The target is a bacterial ASCH domain-containing protein. The site is a short, largely nonpolar helix, together with neighboring loops and part of another helix.

Target sequence: MVAYSFNTSFVLPIAAGTKRQTIRLPRKRHARPGEPVQIFTAMRTRYCRKIIPDPVCVGVDEVRLDLRGADKLDPSSFREALTVNGIPVLDEAADAYARGDGFAGVSSVTPFAHMVRWWLFTHGPVLFDGVAIRWEPQP

The starting design is a helical minibinder of 67 residues: MTRYEKEFNPEELKVYRLMKRAFPAFFRRIGLNTEEEVDEFLVQALKEDPELFISYGRELEENVLKR

Folding the sequences together gives this model.
Amino acid sequence: MVAYSFNTSFVLPIAAGTKRQTIRLPRKRHARPGEPVQIFTAMRTRYCRKIIPDPVCVGVDEVRLDLRGADKLDPSSFREALTVNGIPVLDEAADAYARGDGFAGVSSVTPFAHMVRWWLFTHGPVLFDGVAIRWEPQP
Amino acid sequence: MTRYEKEFNPEELKVYRLMKRAFPAFFRRIGLNTEEEVDEFLVQALKEDPELFISYGRELEENVLKR
């Protein structure tokens, strides 16, 4: 059973069932399909709290986010940034992907543009290679 | 208005109130047992990522209104 920790800002999307995955760096030990996943906030502190009852991992995907050409002032520059399992994720599929990662959009900003702006703010215009650990939504 | 409500602009305050109304059982389940604990949690979420806070509130509002 593998545990993942989340910032306070993601607790409510996880609790609501709209965030159903987390994108992480590759490690020797991530959850596998069929395994329970432990989902916490504030891990390794006395304020550690389990956000939802242990959901089951339903998949692990290879994820590439190539933000080296992204201009945060021009969302059209994000269009080709996301590849999942070697396949570009575009248009409505990109928005659906971002919603599943907990990004609903803000004002006139689409869910995908919201997700990319968050990544740019948090990590900068990097090339990211990692995995997405997906779990089943809670009933 | 509580001291915590002063941390919110009008749009944020709307979302804050909606979340408190929508999730009372959830807060209790994760060990936030007083109004002060819930308020501190929500203020931390806002300060950590205001755009995500508003974004989630908007999504919740849309889901309630779509019935």

All structures and binding outcomes here are computed, not measured. Each variant mutates the template, meaning the best design so far, and is compared with it.

Q: Binder Leu32, in a loop, rests against target Arg49. How should L32W rank against the template in predicted binding?

A: Below it. No reliable binding pose emerges, so the contacts cannot show why. The large indole may not fit beside Arg49.

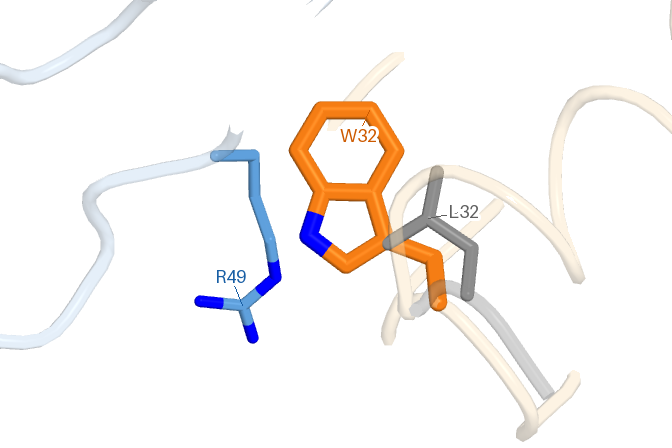
L32W beside Arg49, with the old side chain gray, the new one orange and target residues blue. In every panel, a dashed line is a polar contact in that particular model; the text counts only contacts that most of the models share.

Q: Leu52, in binder helix 4, touches target Ser9, Phe10 and Phe103. Is L52T expected to improve, impair or maintain binding?

A: It likely impairs binding. The complex is no longer modelled with confidence. Threonine, shorter and more polar, probably fills this partly aromatic patch poorly.

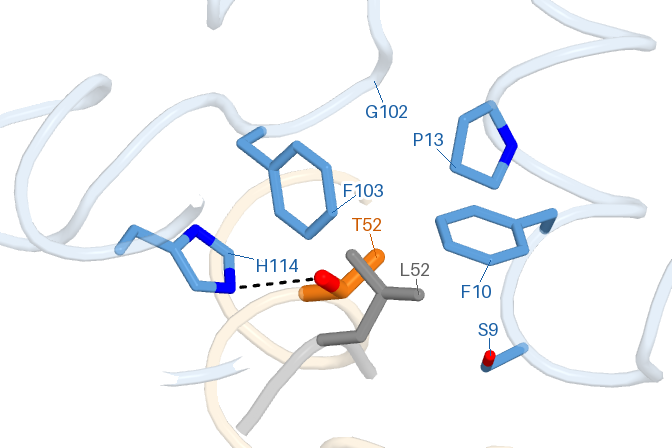
L52T with nearby target residues, including Ser9, Phe10 and Phe103.

Q: Phe41, in binder helix 3, covers target Thr8, Val11 and Leu12. Is F41Y predicted to bind more strongly?

A: No, it appears to bind more weakly. Its pose is uncertain, but the added hydroxyl may be hard to bury against a mostly nonpolar surface.

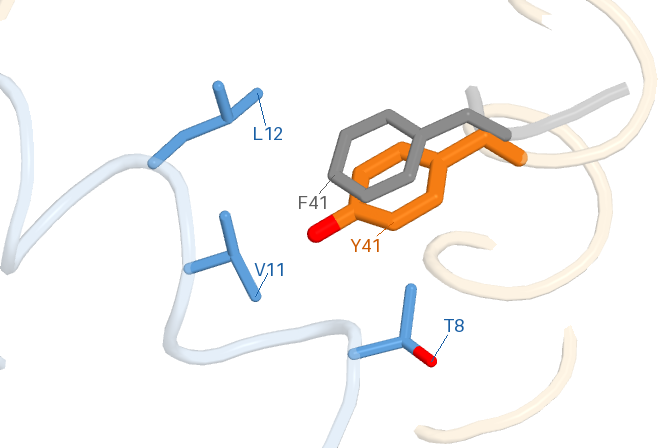
F41Y with target Thr8, Val11 and Leu12.

Q: Met19, in binder helix 2, contacts target Leu12. Where does M19Y rank in predicted binding?

A: Far above the template, which it replaces. Tyr19 contacts the same leucine, so no new partner explains the gain. A rigid ring may cover it better than flexible methionine does.

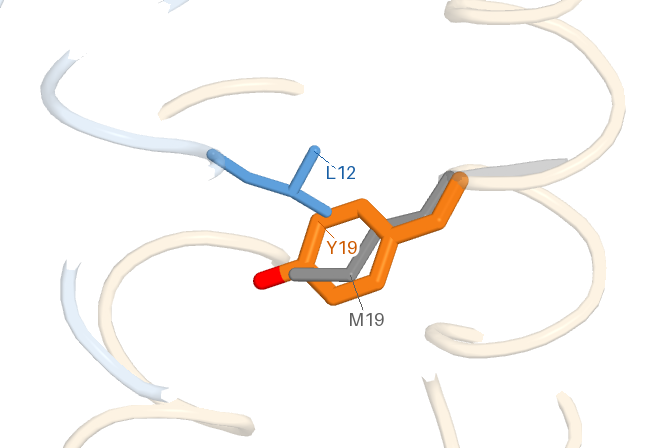
M19Y beside target Leu12.

Q: Glu7, in binder helix 1, has no stable target contact. What is the expected effect of E7L on the M19Y template?

A: It likely maintains binding, and the template stays. Leu7 is also away from the target. Binder Gln44 loses its hydrogen bond to target Thr8, at no evident cost.

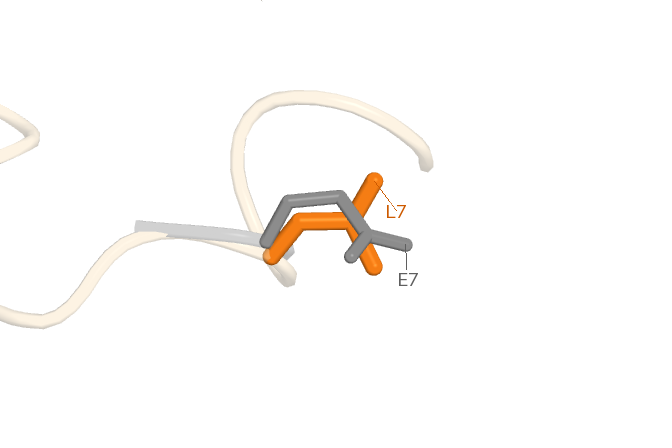
E7L, with no target residue close enough to draw.

Q: Gln44, in binder helix 3, touches target Thr8 and hydrogen-bonds to it. Does Q44T strengthen predicted binding?

A: No, it appears comparable and is not kept. Thr44 retains the packing without the bond, while binder Glu59 gains a salt bridge to target Arg99. The bond may be dispensable, or the changes may cancel.

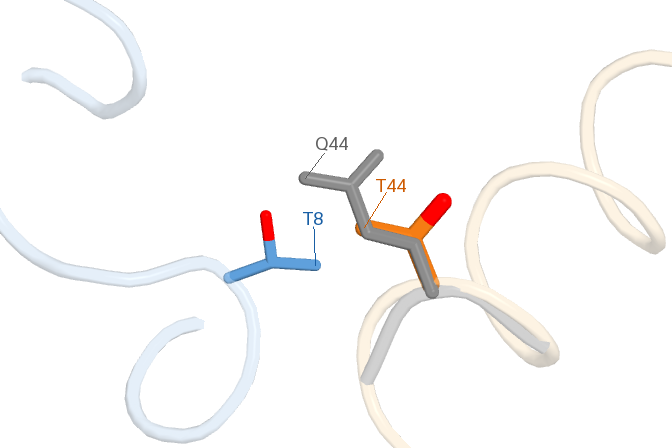
Q44T beside target Thr8.

Q: Ala45, in binder helix 3, also lies against target Thr8. How should the predicted binding of A45E rank?

A: Far below the template. No dependable pose is found. Glutamate probably forces bulk and charge into a space that suits only a small side chain.

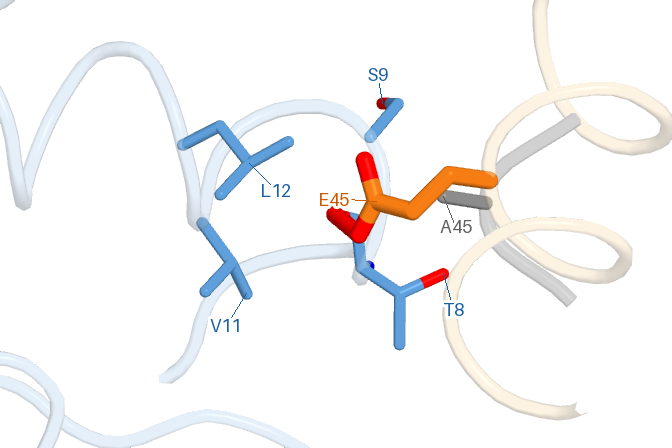
A45E with target Thr8, Ser9, Val11 and Leu12.

Q: Binder Phe41 touches target Thr8, Val11 and Leu12. With Tyr19 now present, is F41Y expected to improve, impair or maintain binding?

A: It likely impairs binding severely. Tyr41 still reaches Thr8 and Val11 but loses Leu12. Both F41Y results suggest that a hydroxyl suits this nonpolar spot poorly.

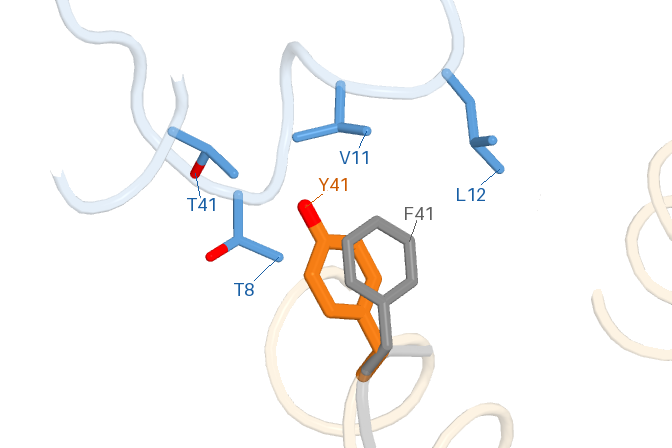
F41Y with nearby target residues, including Thr8, Val11 and Leu12.

Q: Tyr56, in binder helix 4, lies across target Leu12, Pro13 and Ala16. Is Y56F predicted to bind more strongly?

A: Yes, much more strongly, and it becomes the template, carrying Tyr19 forward. Phe56 keeps the same partners. None has a side chain that can hydrogen-bond, so removing the hydroxyl plausibly avoids the cost of burying it.

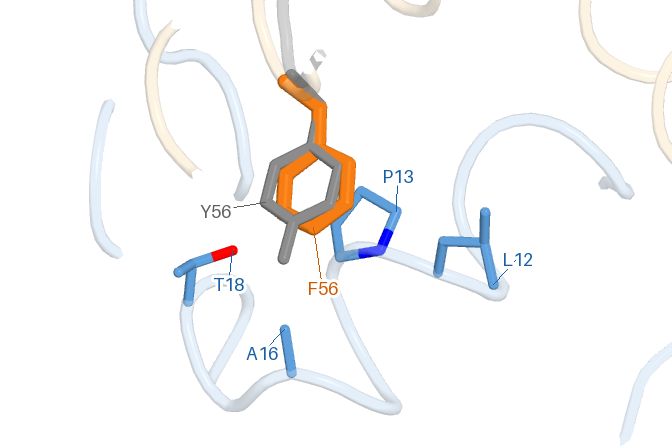
Y56F with target Leu12, Pro13, Ala16 and Thr18.

Q: Phe26, in binder helix 2, spans target Val11, Leu12, Ala15 and Ile51. Where does F26L rank in predicted binding?

A: Below the template. Leu26 reaches only Ala15. Binder Phe27 loses target Leu12, and binder Gly31 and Leu32 lose target Arg49. A new hydrogen bond from binder Asp49 to target Trp118 evidently does not compensate. The broad ring probably helps seat this whole stretch.

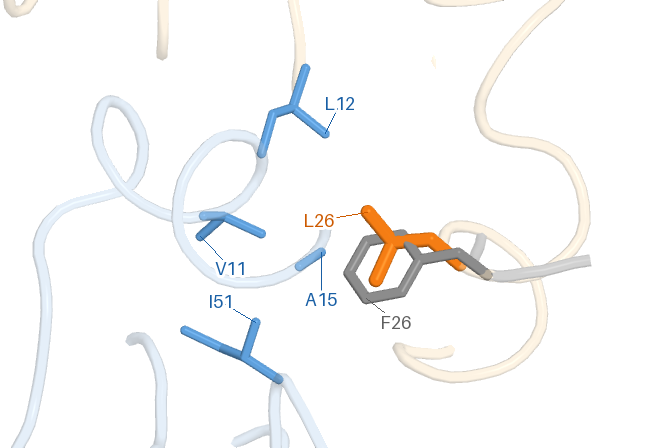
F26L with target Val11, Leu12, Ala15 and Ile51.

Q: Ala25, in binder helix 2, makes no lasting target contact. What is A25P expected to do to binding?

A: It likely maintains it, leaving the template unchanged. Pro25 makes no stable contact either. Proline often disrupts helices, but this position seems to tolerate it.

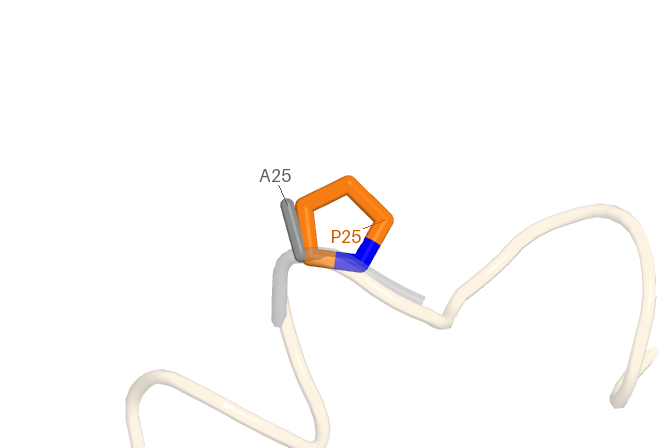
A25P, with no target residue within drawing range.

Q: Arg58, in binder helix 4, only grazes target Val106 and Ser107. Is predicted binding stronger with R58K?

A: No, it appears comparable and is set aside. Lys58 has no persistent contact, suggesting that the arginine contributes little. Binder Glu48 trades packing against target Ser9 for a hydrogen bond to Thr8.

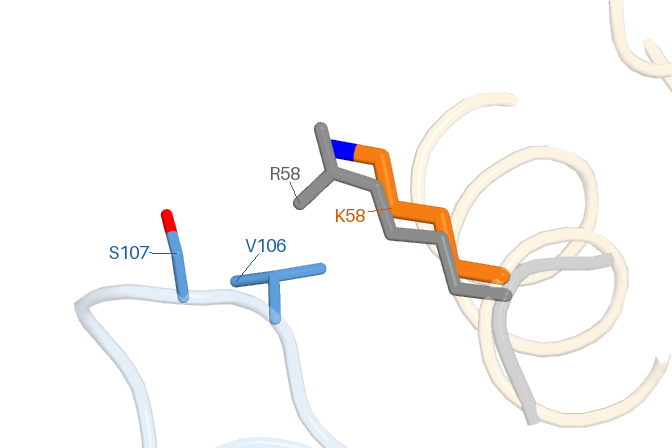
R58K near target Val106 and Ser107.

Q: Phe23, in binder helix 2, touches target Leu12 and Ala16. How should F23Y rank in predicted binding?

A: Below the template. Tyr23 keeps only Leu12, which binder Phe41 now loses. Binder Glu48 gains a hydrogen bond to target Thr8 but loses its packing and a hydrogen bond with Ser9. The hydroxyl may unsettle the nonpolar cluster.

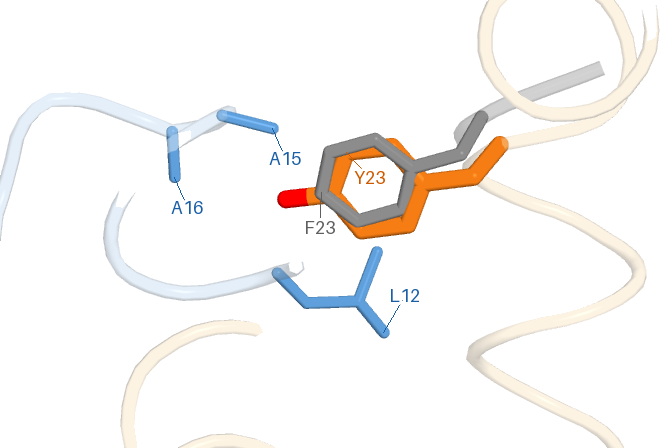
F23Y with target Leu12, Ala15 and Ala16.

Q: Glu35, in binder helix 3, has no stable target contact. Is E35D expected to improve, impair or maintain binding?

A: It likely maintains binding and is not adopted. Asp35 keeps the charge and also sits clear of the target, so little presumably changes.

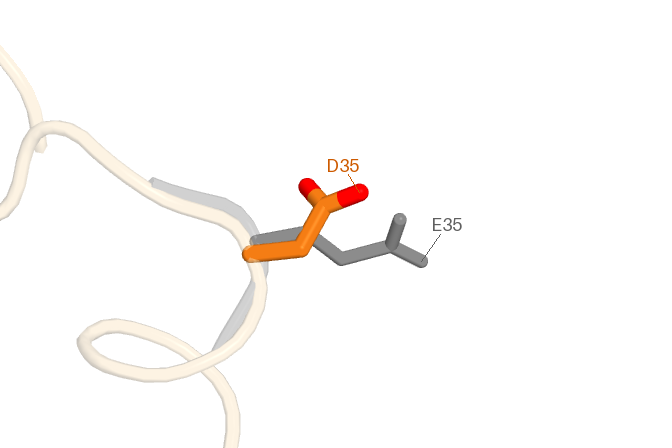
E35D, with no target residue near enough to show.

Q: The backbone of Ile30, in binder helix 2, hydrogen-bonds to target Arg49. Is I30V predicted to bind more strongly?

A: No, it appears comparable, so Ile30 stays. Val30 preserves the bond, as befits a backbone interaction, though binder Phe27 slips off target Leu12.

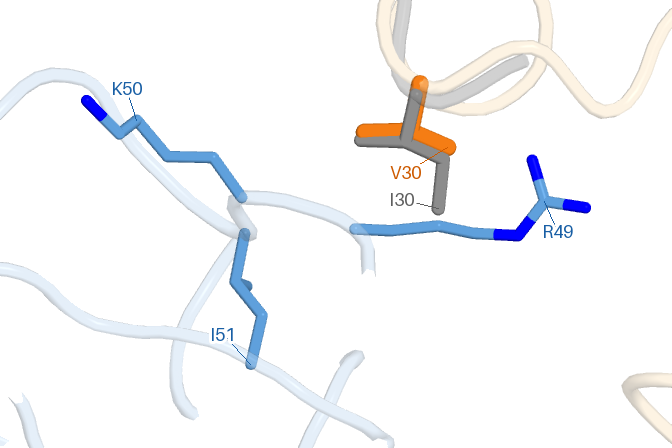
I30V with target Arg49, Lys50 and Ile51.

Q: Glu51, in binder helix 4, touches target His114 and forms a salt bridge with Arg117. Where does E51D rank in predicted binding?

A: Level with the template, which stands. The shorter Asp51 loses the bridge and only brushes Val106 and His114. Binder Glu48 again swaps packing against target Ser9 for a bond to Thr8. The bridge may add little, as is common near solvent.

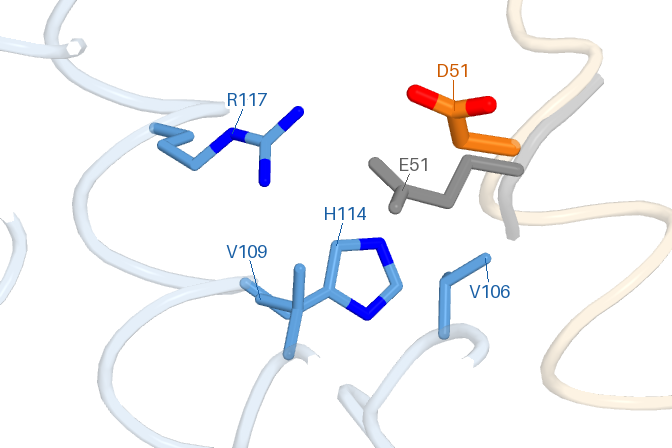
E51D with target Val106, Val109, His114 and Arg117.

Q: Leu42, in binder helix 3, just reaches target Leu12. What is the expected effect of L42V?

A: It likely maintains binding and is not retained. Val42 loses that marginal contact. Hydrogen bonds appear from binder Asp49 to target Trp118 and from binder Ser55 to the backbone of target Gly105, without evident net benefit.

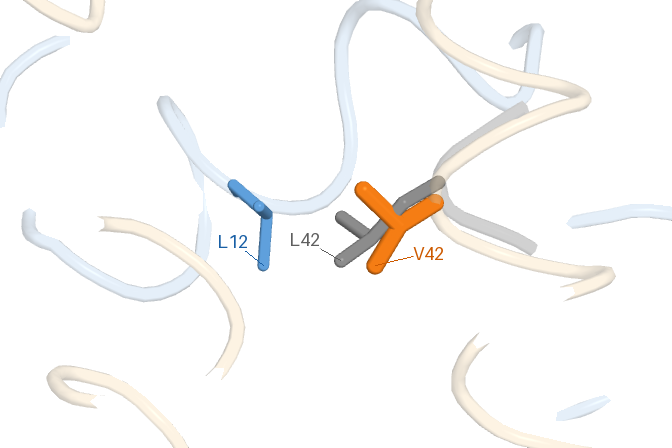
L42V near target Leu12.

Q: Glu59, in binder helix 4, rests against target Thr18 and Ala104. Does E59Y strengthen predicted binding?

A: No, it appears comparable, and Glu59 remains. Tyr59 touches the same residues, suggesting that the charge is unnecessary here. Binder Glu48 makes the same swap between target Ser9 and Thr8.

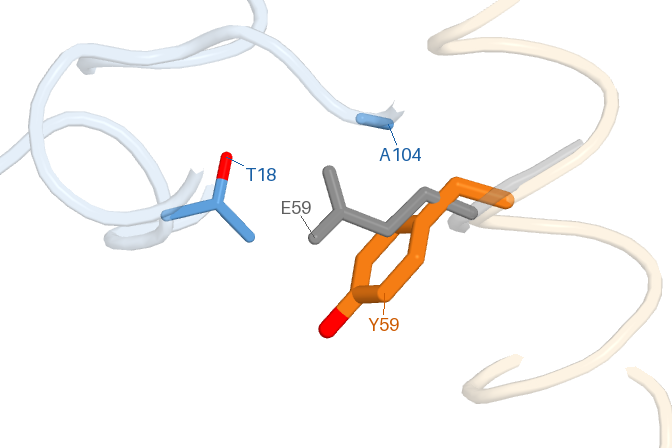
E59Y with target Thr18 and Ala104.

The best design carries M19Y and Y56F. It has a confidently modelled interface and is predicted to bind far better than the starting design.

Final sequence: MTRYEKEFNPEELKVYRLYKRAFPAFFRRIGLNTEEEVDEFLVQALKEDPELFISFGRELEENVLKR

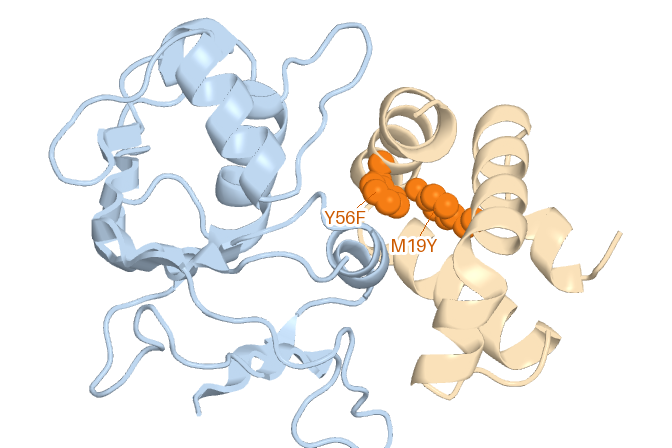
The final complex, with the target pale blue, the binder pale orange and the mutated side chains as orange spheres.

The predictions favor an aromatic cluster around target Leu12 and its neighbors. On the binder, that means tyrosine over methionine at 19, phenylalanine over tyrosine at 23, 41 and 56, and phenylalanine over leucine at 26. They also favor a small alanine at 45 against target Thr8, and leucines at 32 and 52.

Polar contacts flank this cluster. The binder backbone at 30 and 31 bonds to target Arg49, and binder Glu48 bonds to target Thr8 and Ser9, although no variant mutates Glu48. Binder positions 30, 42, 44, 51, 58 and 59 tolerate the substitutions tried, as do 7, 25 and 35 outside the interface. The predictions argue against hydroxyls at 23, 41 and 56, smaller side chains at 26 and 52, much greater bulk at 32, and a long, charged side chain at 45.